# Fitting a nanobody to the charged surface of an RNase P protein

The ribonuclease P protein component from Pirellulaceae presents a binder with mixed chemistry. Flexible, positively charged arginines and lysines lie among phenylalanines, leucines and exposed backbone. A partner has to cover the greasy parts without stripping water from charged or polar groups that get nothing in return.

Target sequence: MDQRFSKTLRLKTPEQFGTIIRKGRVATDRMLVLNAMSNDLGFSRIGITIPKKAGNAVVRNRWKRLIREAFRTQKDQLPQGFDFVVRPRRGAIAEHAAIRKSLVSVAWRATGQRRGDDAKRKPESKS

Starting nanobody: QVQLQESGGGLVQAGGSLRLSCAASGNTSSINNMGWYRQAPGKERELVASINTGGYTAYADSVKGRFTISRDNAKNTVYLQMNSLKPEDTAVYYCAAVTLGDDPDGGDDFYATMYWGQGTQVTVSS

In silico complex, binder last:
């Protein structure tokens, strides 16, 4: 049976953002604020919102680009099965390495799961 | 393109166990996520479990503690160990793989392409 289709990993609509912000768990650090809500897709999606108070258009586009790339390049380190909505923490300055580290940290904290131990928690054969 | 081959389905008594396998072939270096979905007659297809290349998992609430997904990245194969099976677990189980691509129109989107296997029947009798 030929079953193939494509879906965007980007959340785009105000309805999607509103639902996740309203019903999702939140985590924050010095760089980012992230809301997370379980989805039924088995993989994670991201919505990015950059408030006007984060800066002018150049600054806001830099924030959007860096968060997008942090998600794109670190999917193997992120929780699966969640929709994320992400925004800069007030007063934070966009910086590539800090955003990458922050995204992973706040994503895990917002899900309420511990990172990196799922395989070790499974019953495992001795040897 | 990605092709998926499931195996391991069958008939089992309630309380029993089954292990499903799914091997991916084709352009497997682009696969980020693999998993299992199921569809019972008259119901929508639902997530059962998924796992990414980093080993991070997602499970449906209805199977937590009973099912375990694992992945052999070298073989591009995922396994679903199903323990303590219930009649409610009866369904066709589909393997899925997710690959990622950029927006073909040059926009800000990332696109996930999902590839599906043919499905394998799991039947749990009382």
């Amino acid at each position: 049976m030929d079953q193939r289709f494509s879906k965007t990993l980007r959340l785009k609509t105000p309805e999607q953002f509103g639902t996740i912000i309203r019903k999702g768990r939140v985590a924050t650090d010095r760089m980012l604020v992230l809301n997370a809500m379980s989805n039924d897709l088995g993989f994670s999606r991201i919505g990015i919102t950059i408030p006007k108070k984060a800066g002018n258009a150049v600054v806001r586009n830099r924030w959007k680009r860096l968060i997008r790339e942090a998600f794109r390049t670190q999917k193997d380190q992120l929780p699966q099965g969640f929709d994320f909505v992400v925004r800069p923490r007030r007063g934070a300055i966009a910086e590539h390495a800090a955003i990458r580290k922050s995204l992973v940290s706040v994503a895990w904290r917002a899900t309420g799961q511990r990172r990196g131990d799922d395989a070790k928690r499974k019953p495992e054969s001795k040897s | 393109q990605v092709q998926l081959q499931e195996s391991g389905g069958g008939l089992v008594q309630a309380g029993g166990s089954l292990r499903l396998s799914c091997a991916a072939s084709g352009n497997t270096s682009s696969i980020n996520n693999m998993g299992w979905y199921r569809q019972a007659p008259g119901k929508e297809r639902e997530l059962v479990a998924s796992i990414n290349t980093g080993g991070y998992t997602a499970y449906a609430d209805s199977v937590k503690g009973r099912f375990t997904i694992s992945r052999d990245n070298a073989k591009n194969t995922v396994y679903l160990q199903m323990n303590s099976l219930k009649p409610e677990d009866t369904a066709v189980y589909y393997c899925a793989a997710v690959t990622l691509g950029d927006d073909p129109d040059g926009g800000d989107d990332f696109y996930a392409t999902m590839y599906w296997g043919q499905g394998t029947q799991v039947t749990v009798s009382s």

All structures and changes in binding described here are computed rather than measured. Residues are numbered sequentially along each chain, without an antibody numbering scheme.

At the start, the nanobody's long CDR3 loop lies along the target's N-terminal segment and reaches the helix bearing Arg68, Phe71 and Arg72. CDR1, CDR2 and the framework gather around target Gly42 and Gln80. Each design makes a few script-chosen replacements in the working design, meaning the best so far, and is compared with it.

## S50G + Y59D

With S50G + Y59D, predicted affinity holds about level. Ser50 in CDR2 hydrogen-bonds to the backbone of target Gly42, a contact glycine gives up, while position 59 has no lasting contact as either tyrosine or aspartate. The serine's bond therefore seems dispensable. The starting nanobody remains the working design.

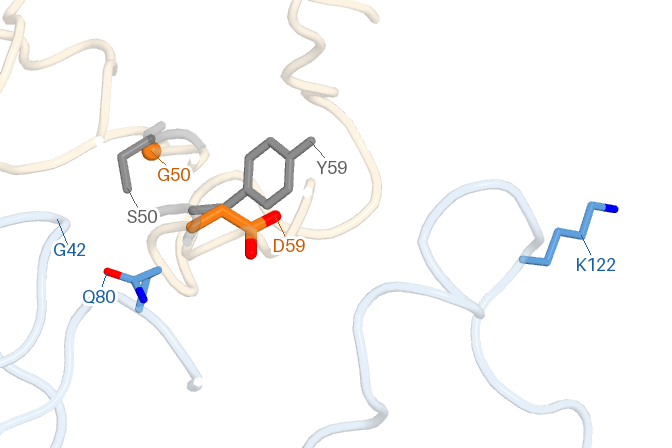
S50G + Y59D near target Gly42, Gln80 and Lys122, with old side chains in gray, new ones in orange and target residues in blue. In every panel, a dashed line is a polar contact in that particular model; a bond that most other predictions lack is treated as absent in the text.

## N52L + Y59W + F110Y

N52L + Y59W + F110Y is predicted to diminish binding sharply. Asn52 in CDR2 hydrogen-bonds to the backbone of target Lys75, which a leucine side chain cannot do. Phe110 in CDR3 nestles among target Leu9, Arg10, Arg68 and Phe71, where an added hydroxyl may be unwelcome. The variant has no reliable modelled structure, so neither idea can be checked.

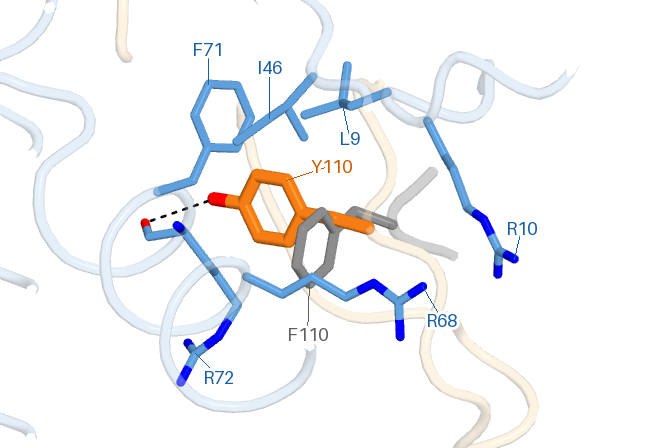
F110Y among target Leu9, Arg10, Arg68 and Phe71.

## N52Y + G55N

The CDR2 pair N52Y + G55N underperforms in silico, and its placement is uncertain. Tyrosine may be too large for the spot where Asn52 meets target Lys75 and Gln80. Gly55 has no steady contact to lose, though replacing a glycine can restrict how a loop turns.

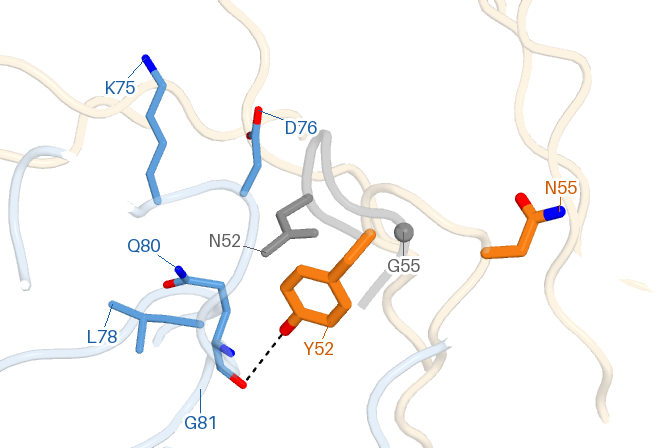
N52Y + G55N beside target Lys75, Asp76 and Gln80.

## S50T + T57N + M114Q

Predicted affinity falls steeply with S50T + T57N + M114Q. Met114 in CDR3 rests on target Phe43 and shares a backbone hydrogen bond with target Phe5, so polar glutamine plausibly suits this aromatic patch less well. Threonine adds a branch beside target Gly42, while the original Thr57 only grazes target Gln80. No dependable complex emerges to separate these effects.

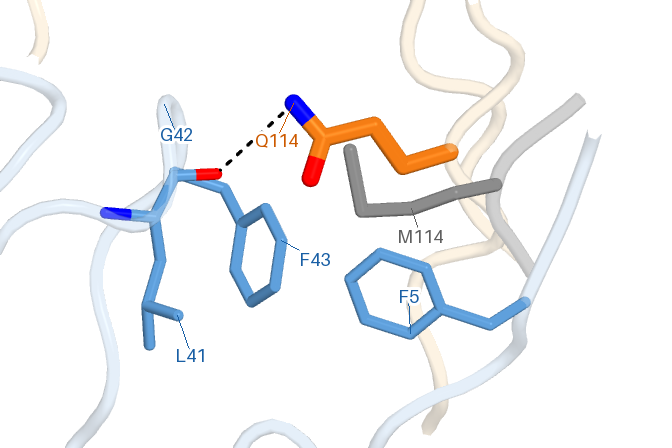
M114Q with target Phe5, Leu41, Gly42 and Phe43.

## D108Q + F110D + A112E

D108Q + F110D + A112E, all in CDR3, underperforms badly in silico. Glutamine cannot keep Asp108's salt bridge to target Arg68, and acids replace Phe110 and Ala112, which between them cover target Leu9, Phe43 and Phe71. The new arrangement is unresolved, but charge on a hydrophobic patch is probably costly even on a basic target.

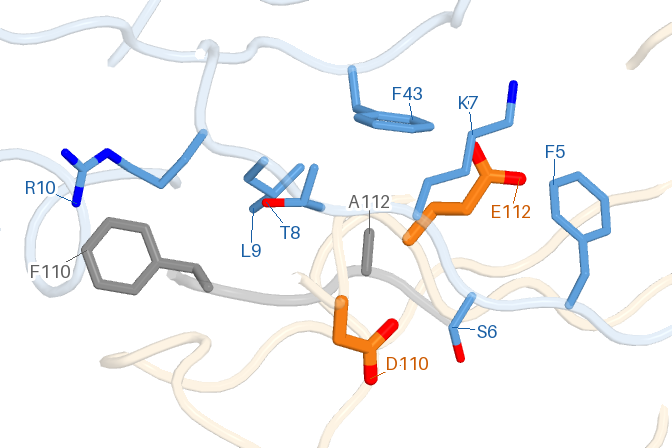
F110D + A112E laid onto the earlier design's pose, near target Leu9, Arg10 and Phe43.

## N52Y + Y115N

A large fall in predicted affinity follows N52Y + Y115N, with no trustworthy binding geometry. Tyrosine again displaces the asparagine that bonds to target Lys75, and CDR3 loses the ring that leans on target Arg4. Both N52Y designs fare poorly, which casts suspicion on that replacement without isolating it.

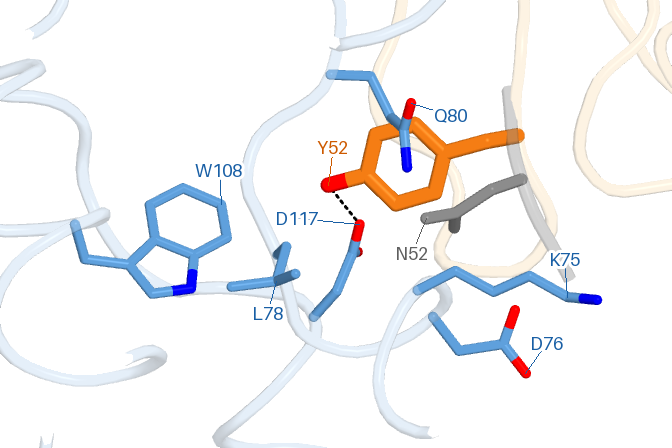
N52Y near target Lys75, Asp76, Leu78 and Gln80.

## S50T + D102E + D108Q

S50T + D102E + D108Q is predicted to diminish binding greatly. In CDR3, Asp102 pairs with target Arg72 and Asp108 with target Arg68. Lengthening one acid and neutralizing the other could loosen the hold on that helix, although crowding by Thr50 is also possible. The new contacts cannot be assigned with confidence.

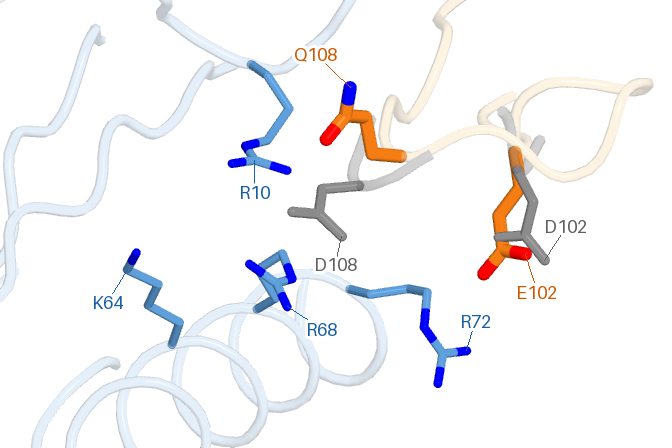
D102E + D108Q with target Arg10, Lys64, Arg68 and Arg72.

## Y56S + D108Y + Y115F

In silico, Y56S + D108Y + Y115F underperforms by a wide margin and finds no convincing fit. Tyr56 in CDR2 lies against the target's Asp76, Gln77 and Trp108 and hydrogen-bonds to its Arg115. Serine is probably too short to span that surface. The binder also gives up Asp108's charge and Tyr115's hydroxyl, so the cause stays open.

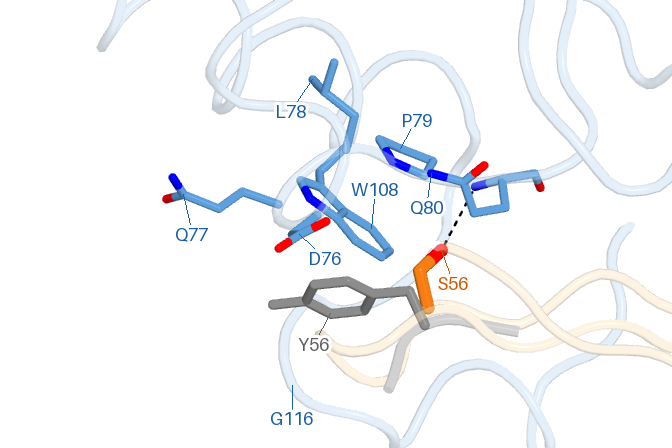
Y56S facing target Asp76, Gln77 and Trp108.

## A58I + L100V

Predicted affinity drops heavily for A58I + L100V. Ala58 in CDR2 touches target Gln80, and Leu100 in CDR3 reaches target Leu9 and Lys75. Isoleucine may crowd the first site and valine fall short at the second, though the modelled complex is too uncertain to tell.

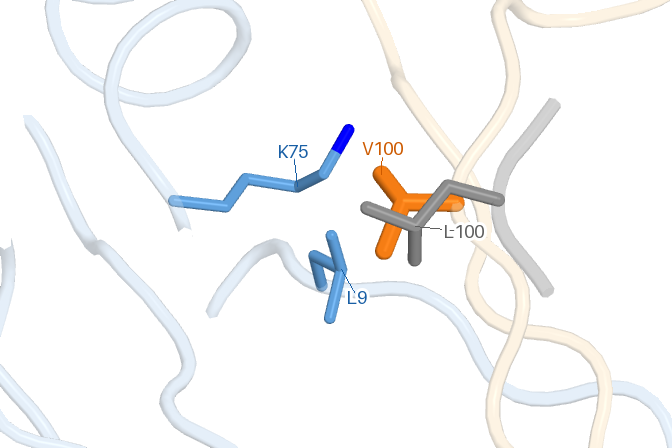
L100V with target Leu9 and Lys75.

## D108W + D109G

D108W + D109G is predicted to boost binding strongly and becomes the working design. The new CDR3 residues touch little: the binder's Trp108 only brushes target Ile48 and Arg68, and Gly109 skims Arg68 where Asp109 skimmed target Arg10. Asp108's salt bridge is gone, but binder Asp102 now pairs with Arg68.

Elsewhere, binder Asn33 gains contact with target Phe43 and binder Asp103 with Arg10, while Phe110, Ala112 and Thr113 each lose a link to the target's N-terminal segment. These contacts do not readily explain so large a gain. Glycine's flexibility may let the loop resettle, but the credit belongs to the pair.

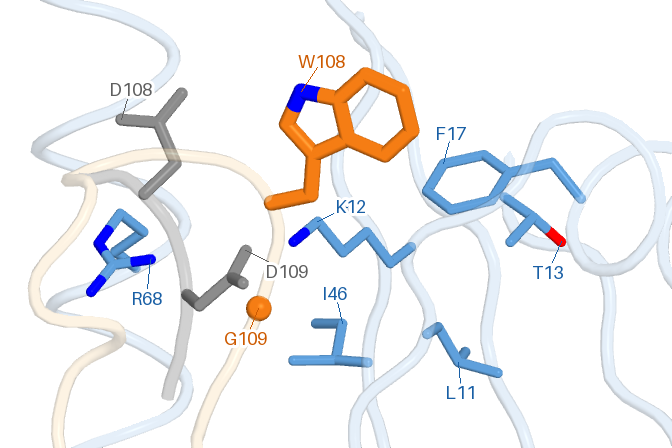
D108W + D109G, with the old binder laid onto the new pose, near target Lys12, Phe17, Ile46 and Arg68.

## V98Y + D105Q + M114T

With V98Y + D105Q + M114T in CDR3, predicted affinity falls far below that of the working design. Tyr98 keeps valine's contact with target Phe43 and adds Gly42. However, Gln105 loses the salt bridge to target Arg10, and Thr114 trades methionine's packing against target Leu9 and Phe43 for a backbone bond to Phe5. Framework Tyr37 also loses its hydrogen bond to target Leu41. The losses apparently outweigh the gains.

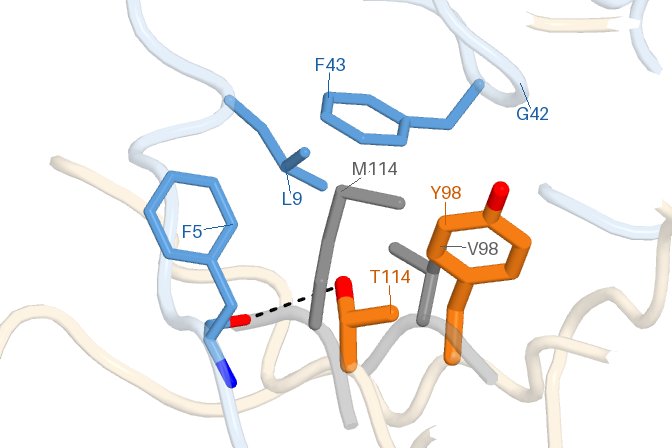
V98Y + M114T beside target Phe5, Leu9, Gly42 and Phe43.

## L100Y + G107D + Y111L

L100Y + G107D + Y111L outperforms the working design in silico, and all three CDR3 replacements are carried forward. Where Leu100 touches only target Lys75, Tyr100 also lies against Phe71 and hydrogen-bonds to the Ser44 backbone, using both ring and hydroxyl. Asp107 turns an idle position into a salt bridge with target Lys64 and a contact with Arg68. Leu111 settles on target Leu9 and Arg10, whereas tyrosine rested on Thr8.

The nanobody also shifts, bringing framework Tyr37 to target Phe5 and framework Arg45 to target Asp2. Any of these changes could contribute.

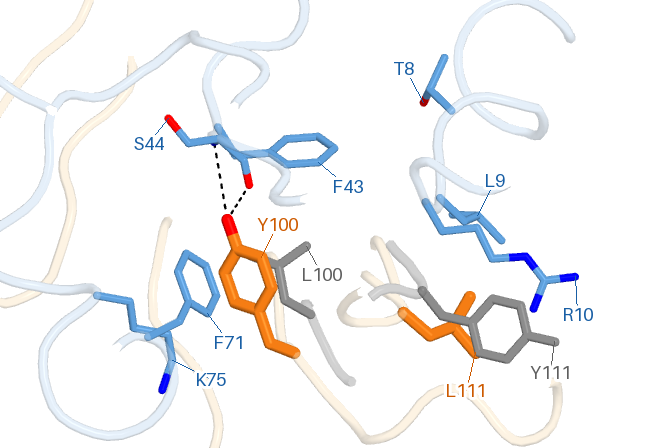
L100Y + Y111L among target Leu9, Arg10, Ser44, Phe71 and Lys75.

## S50E + A58G

S50E + A58G is predicted to diminish binding severely, leaving no well-defined complex. Ser50 sits directly against target Gly42, probably with little room for a long, charged glutamate. Ala58 has only a glancing contact with target Gln80, but glycine there might loosen CDR2.

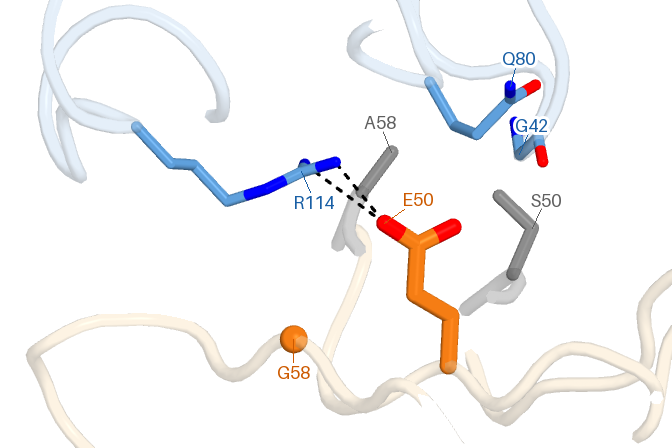
S50E + A58G near target Gly42, Gln80 and Arg114.

## Y100R + D102Q

Predicted affinity plunges with Y100R + D102Q. Arginine gives up tyrosine's packing and hydrogen bond and puts a positive charge near target Lys75, while Gln102 loses the salt bridge to target Arg68. The binder shifts and its Asp107 finds target Arg10, seemingly too little to offset added repulsion and lost attraction.

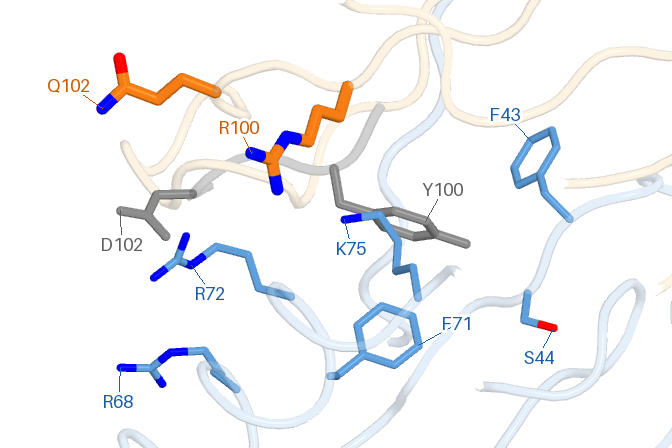
Y100R + D102Q with target Ser44, Arg68, Phe71 and Lys75.

## G55A + Y59V

G55A + Y59V leaves predicted binding essentially unchanged and is not kept. Position 55 in CDR2 only flanks the target's C-terminal tail as either residue, and position 59 still has no steady partner. Binder Asp105 loses its salt bridge to target Lys12 at no evident cost.

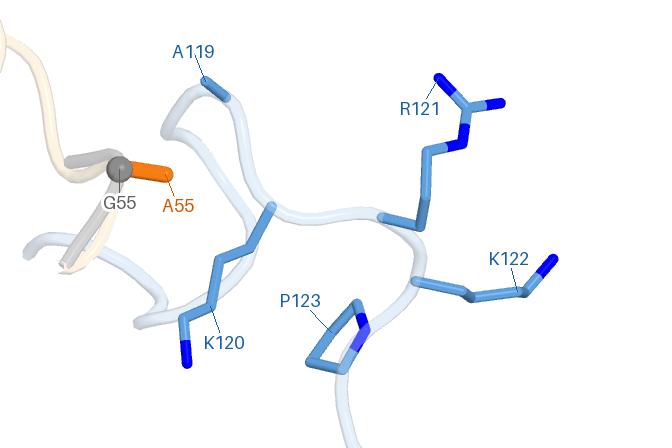
G55A alongside target Ala119, Lys120, Arg121, Lys122 and Pro123.

## F110M + T113L

F110M + T113L underperforms in silico. Met110 touches the same target residues as phenylalanine (Ile46, Arg68, Phe71 and Arg72), and Leu113 just reaches target Phe5 and Thr8 where threonine had no steady contact. The binder moves, gaining hydrogen bonds to target Lys75 and Leu78 but losing framework contacts with target Asp2 and Phe5. A rigid ring may hold the loop in place better than a flexible chain.

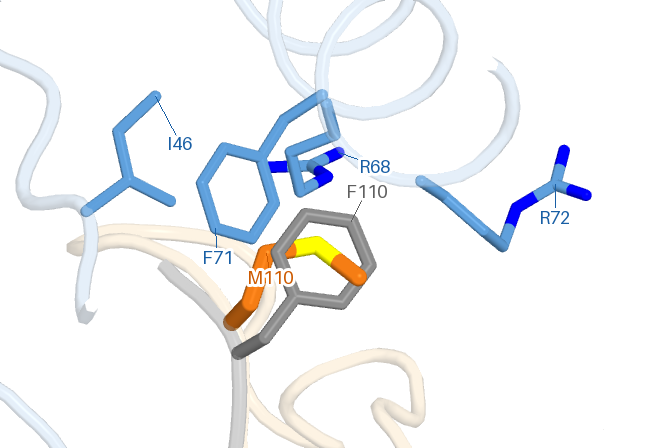
F110M among target Ile46, Arg68, Phe71 and Arg72.

## N52H + T57E

For N52H + T57E, predicted affinity falls a long way. Asn52 now fits against target Asp76 and Gln80, where a histidine ring may be too bulky. Thr57 lightly touches Gln80 and the target's tail, and without a credible structure the effect of glutamate is unclear.

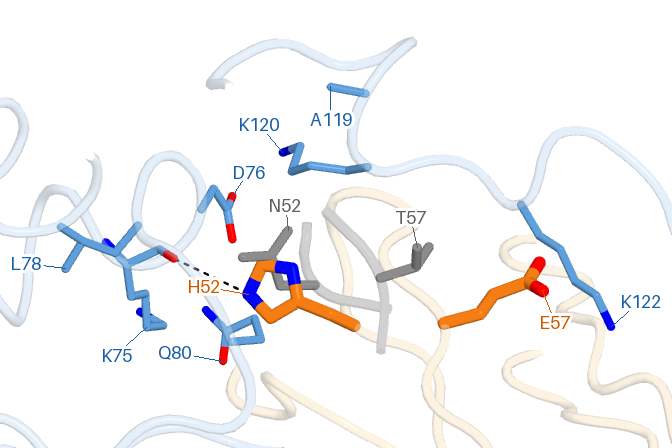
N52H + T57E near target Asp76, Gln80 and Lys120.

## Y100S + F110H + L111Y

Y100S + F110H + L111Y is predicted to diminish binding drastically. Tyr100 and Phe110 both lie against target Phe71, so shrinking one and making the other more polar probably weakens that cluster. Position 111 reverts to tyrosine from the leucine that covers target Leu9 and Arg10. Where this variant would sit is uncertain.

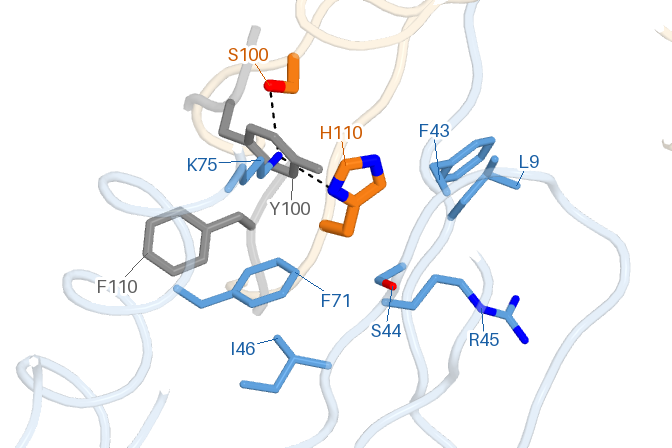
Y100S + F110H with target Ser44, Ile46, Phe71 and Lys75.

## L100Y + G107D + D108W + D109G + Y111L

The best design overall carries these five replacements, all in CDR3. It far outperforms the starting nanobody in silico, and its interface is predicted with confidence.

Final sequence: QVQLQESGGGLVQAGGSLRLSCAASGNTSSINNMGWYRQAPGKERELVASINTGGYTAYADSVKGRFTISRDNAKNTVYLQMNSLKPEDTAVYYCAAVTYGDDPDGDWGFLATMYWGQGTQVTVSS

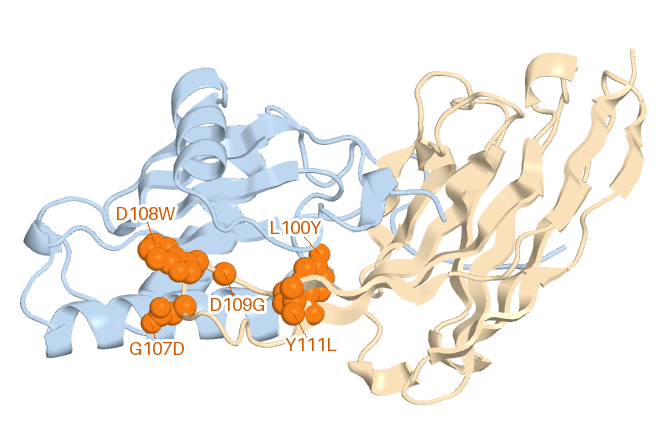
The whole final complex, with the target in pale blue, the binder in pale orange and side chains that differ from the start as orange spheres.

## What this target wants from a binder

The predictions favor a CDR3 with a hydrophobic center and an acidic edge, although replacements always come in groups, so single-position preferences are inferences. At the center, aromatic Tyr100 and Phe110 meet target Phe71, while nonpolar Val98, Leu111, Ala112 and Met114 cover the patch formed by target Phe5, Leu9 and Phe43.

At the edge, binder Asp102 pairs with target Arg68, Asp103 and Asp105 with target Arg10, and Asp107 with target Lys64. Placement seems to matter more than total charge, since tryptophan and glycine together are favored over aspartates at 108 and 109. In the final model, both hydrogen-bond through their backbones, to target Ile48 and Arg68 respectively.

In CDR2, the predictions favor serine or glycine at 50, compact asparagine at 52 and tyrosine at 56, with some freedom at 55 and 59. They argue against extra bulk at 50 or 52, smaller or positively charged residues at 100, polar replacements at 110, 112 or 114, and neutralizing the acids at 102 and 105.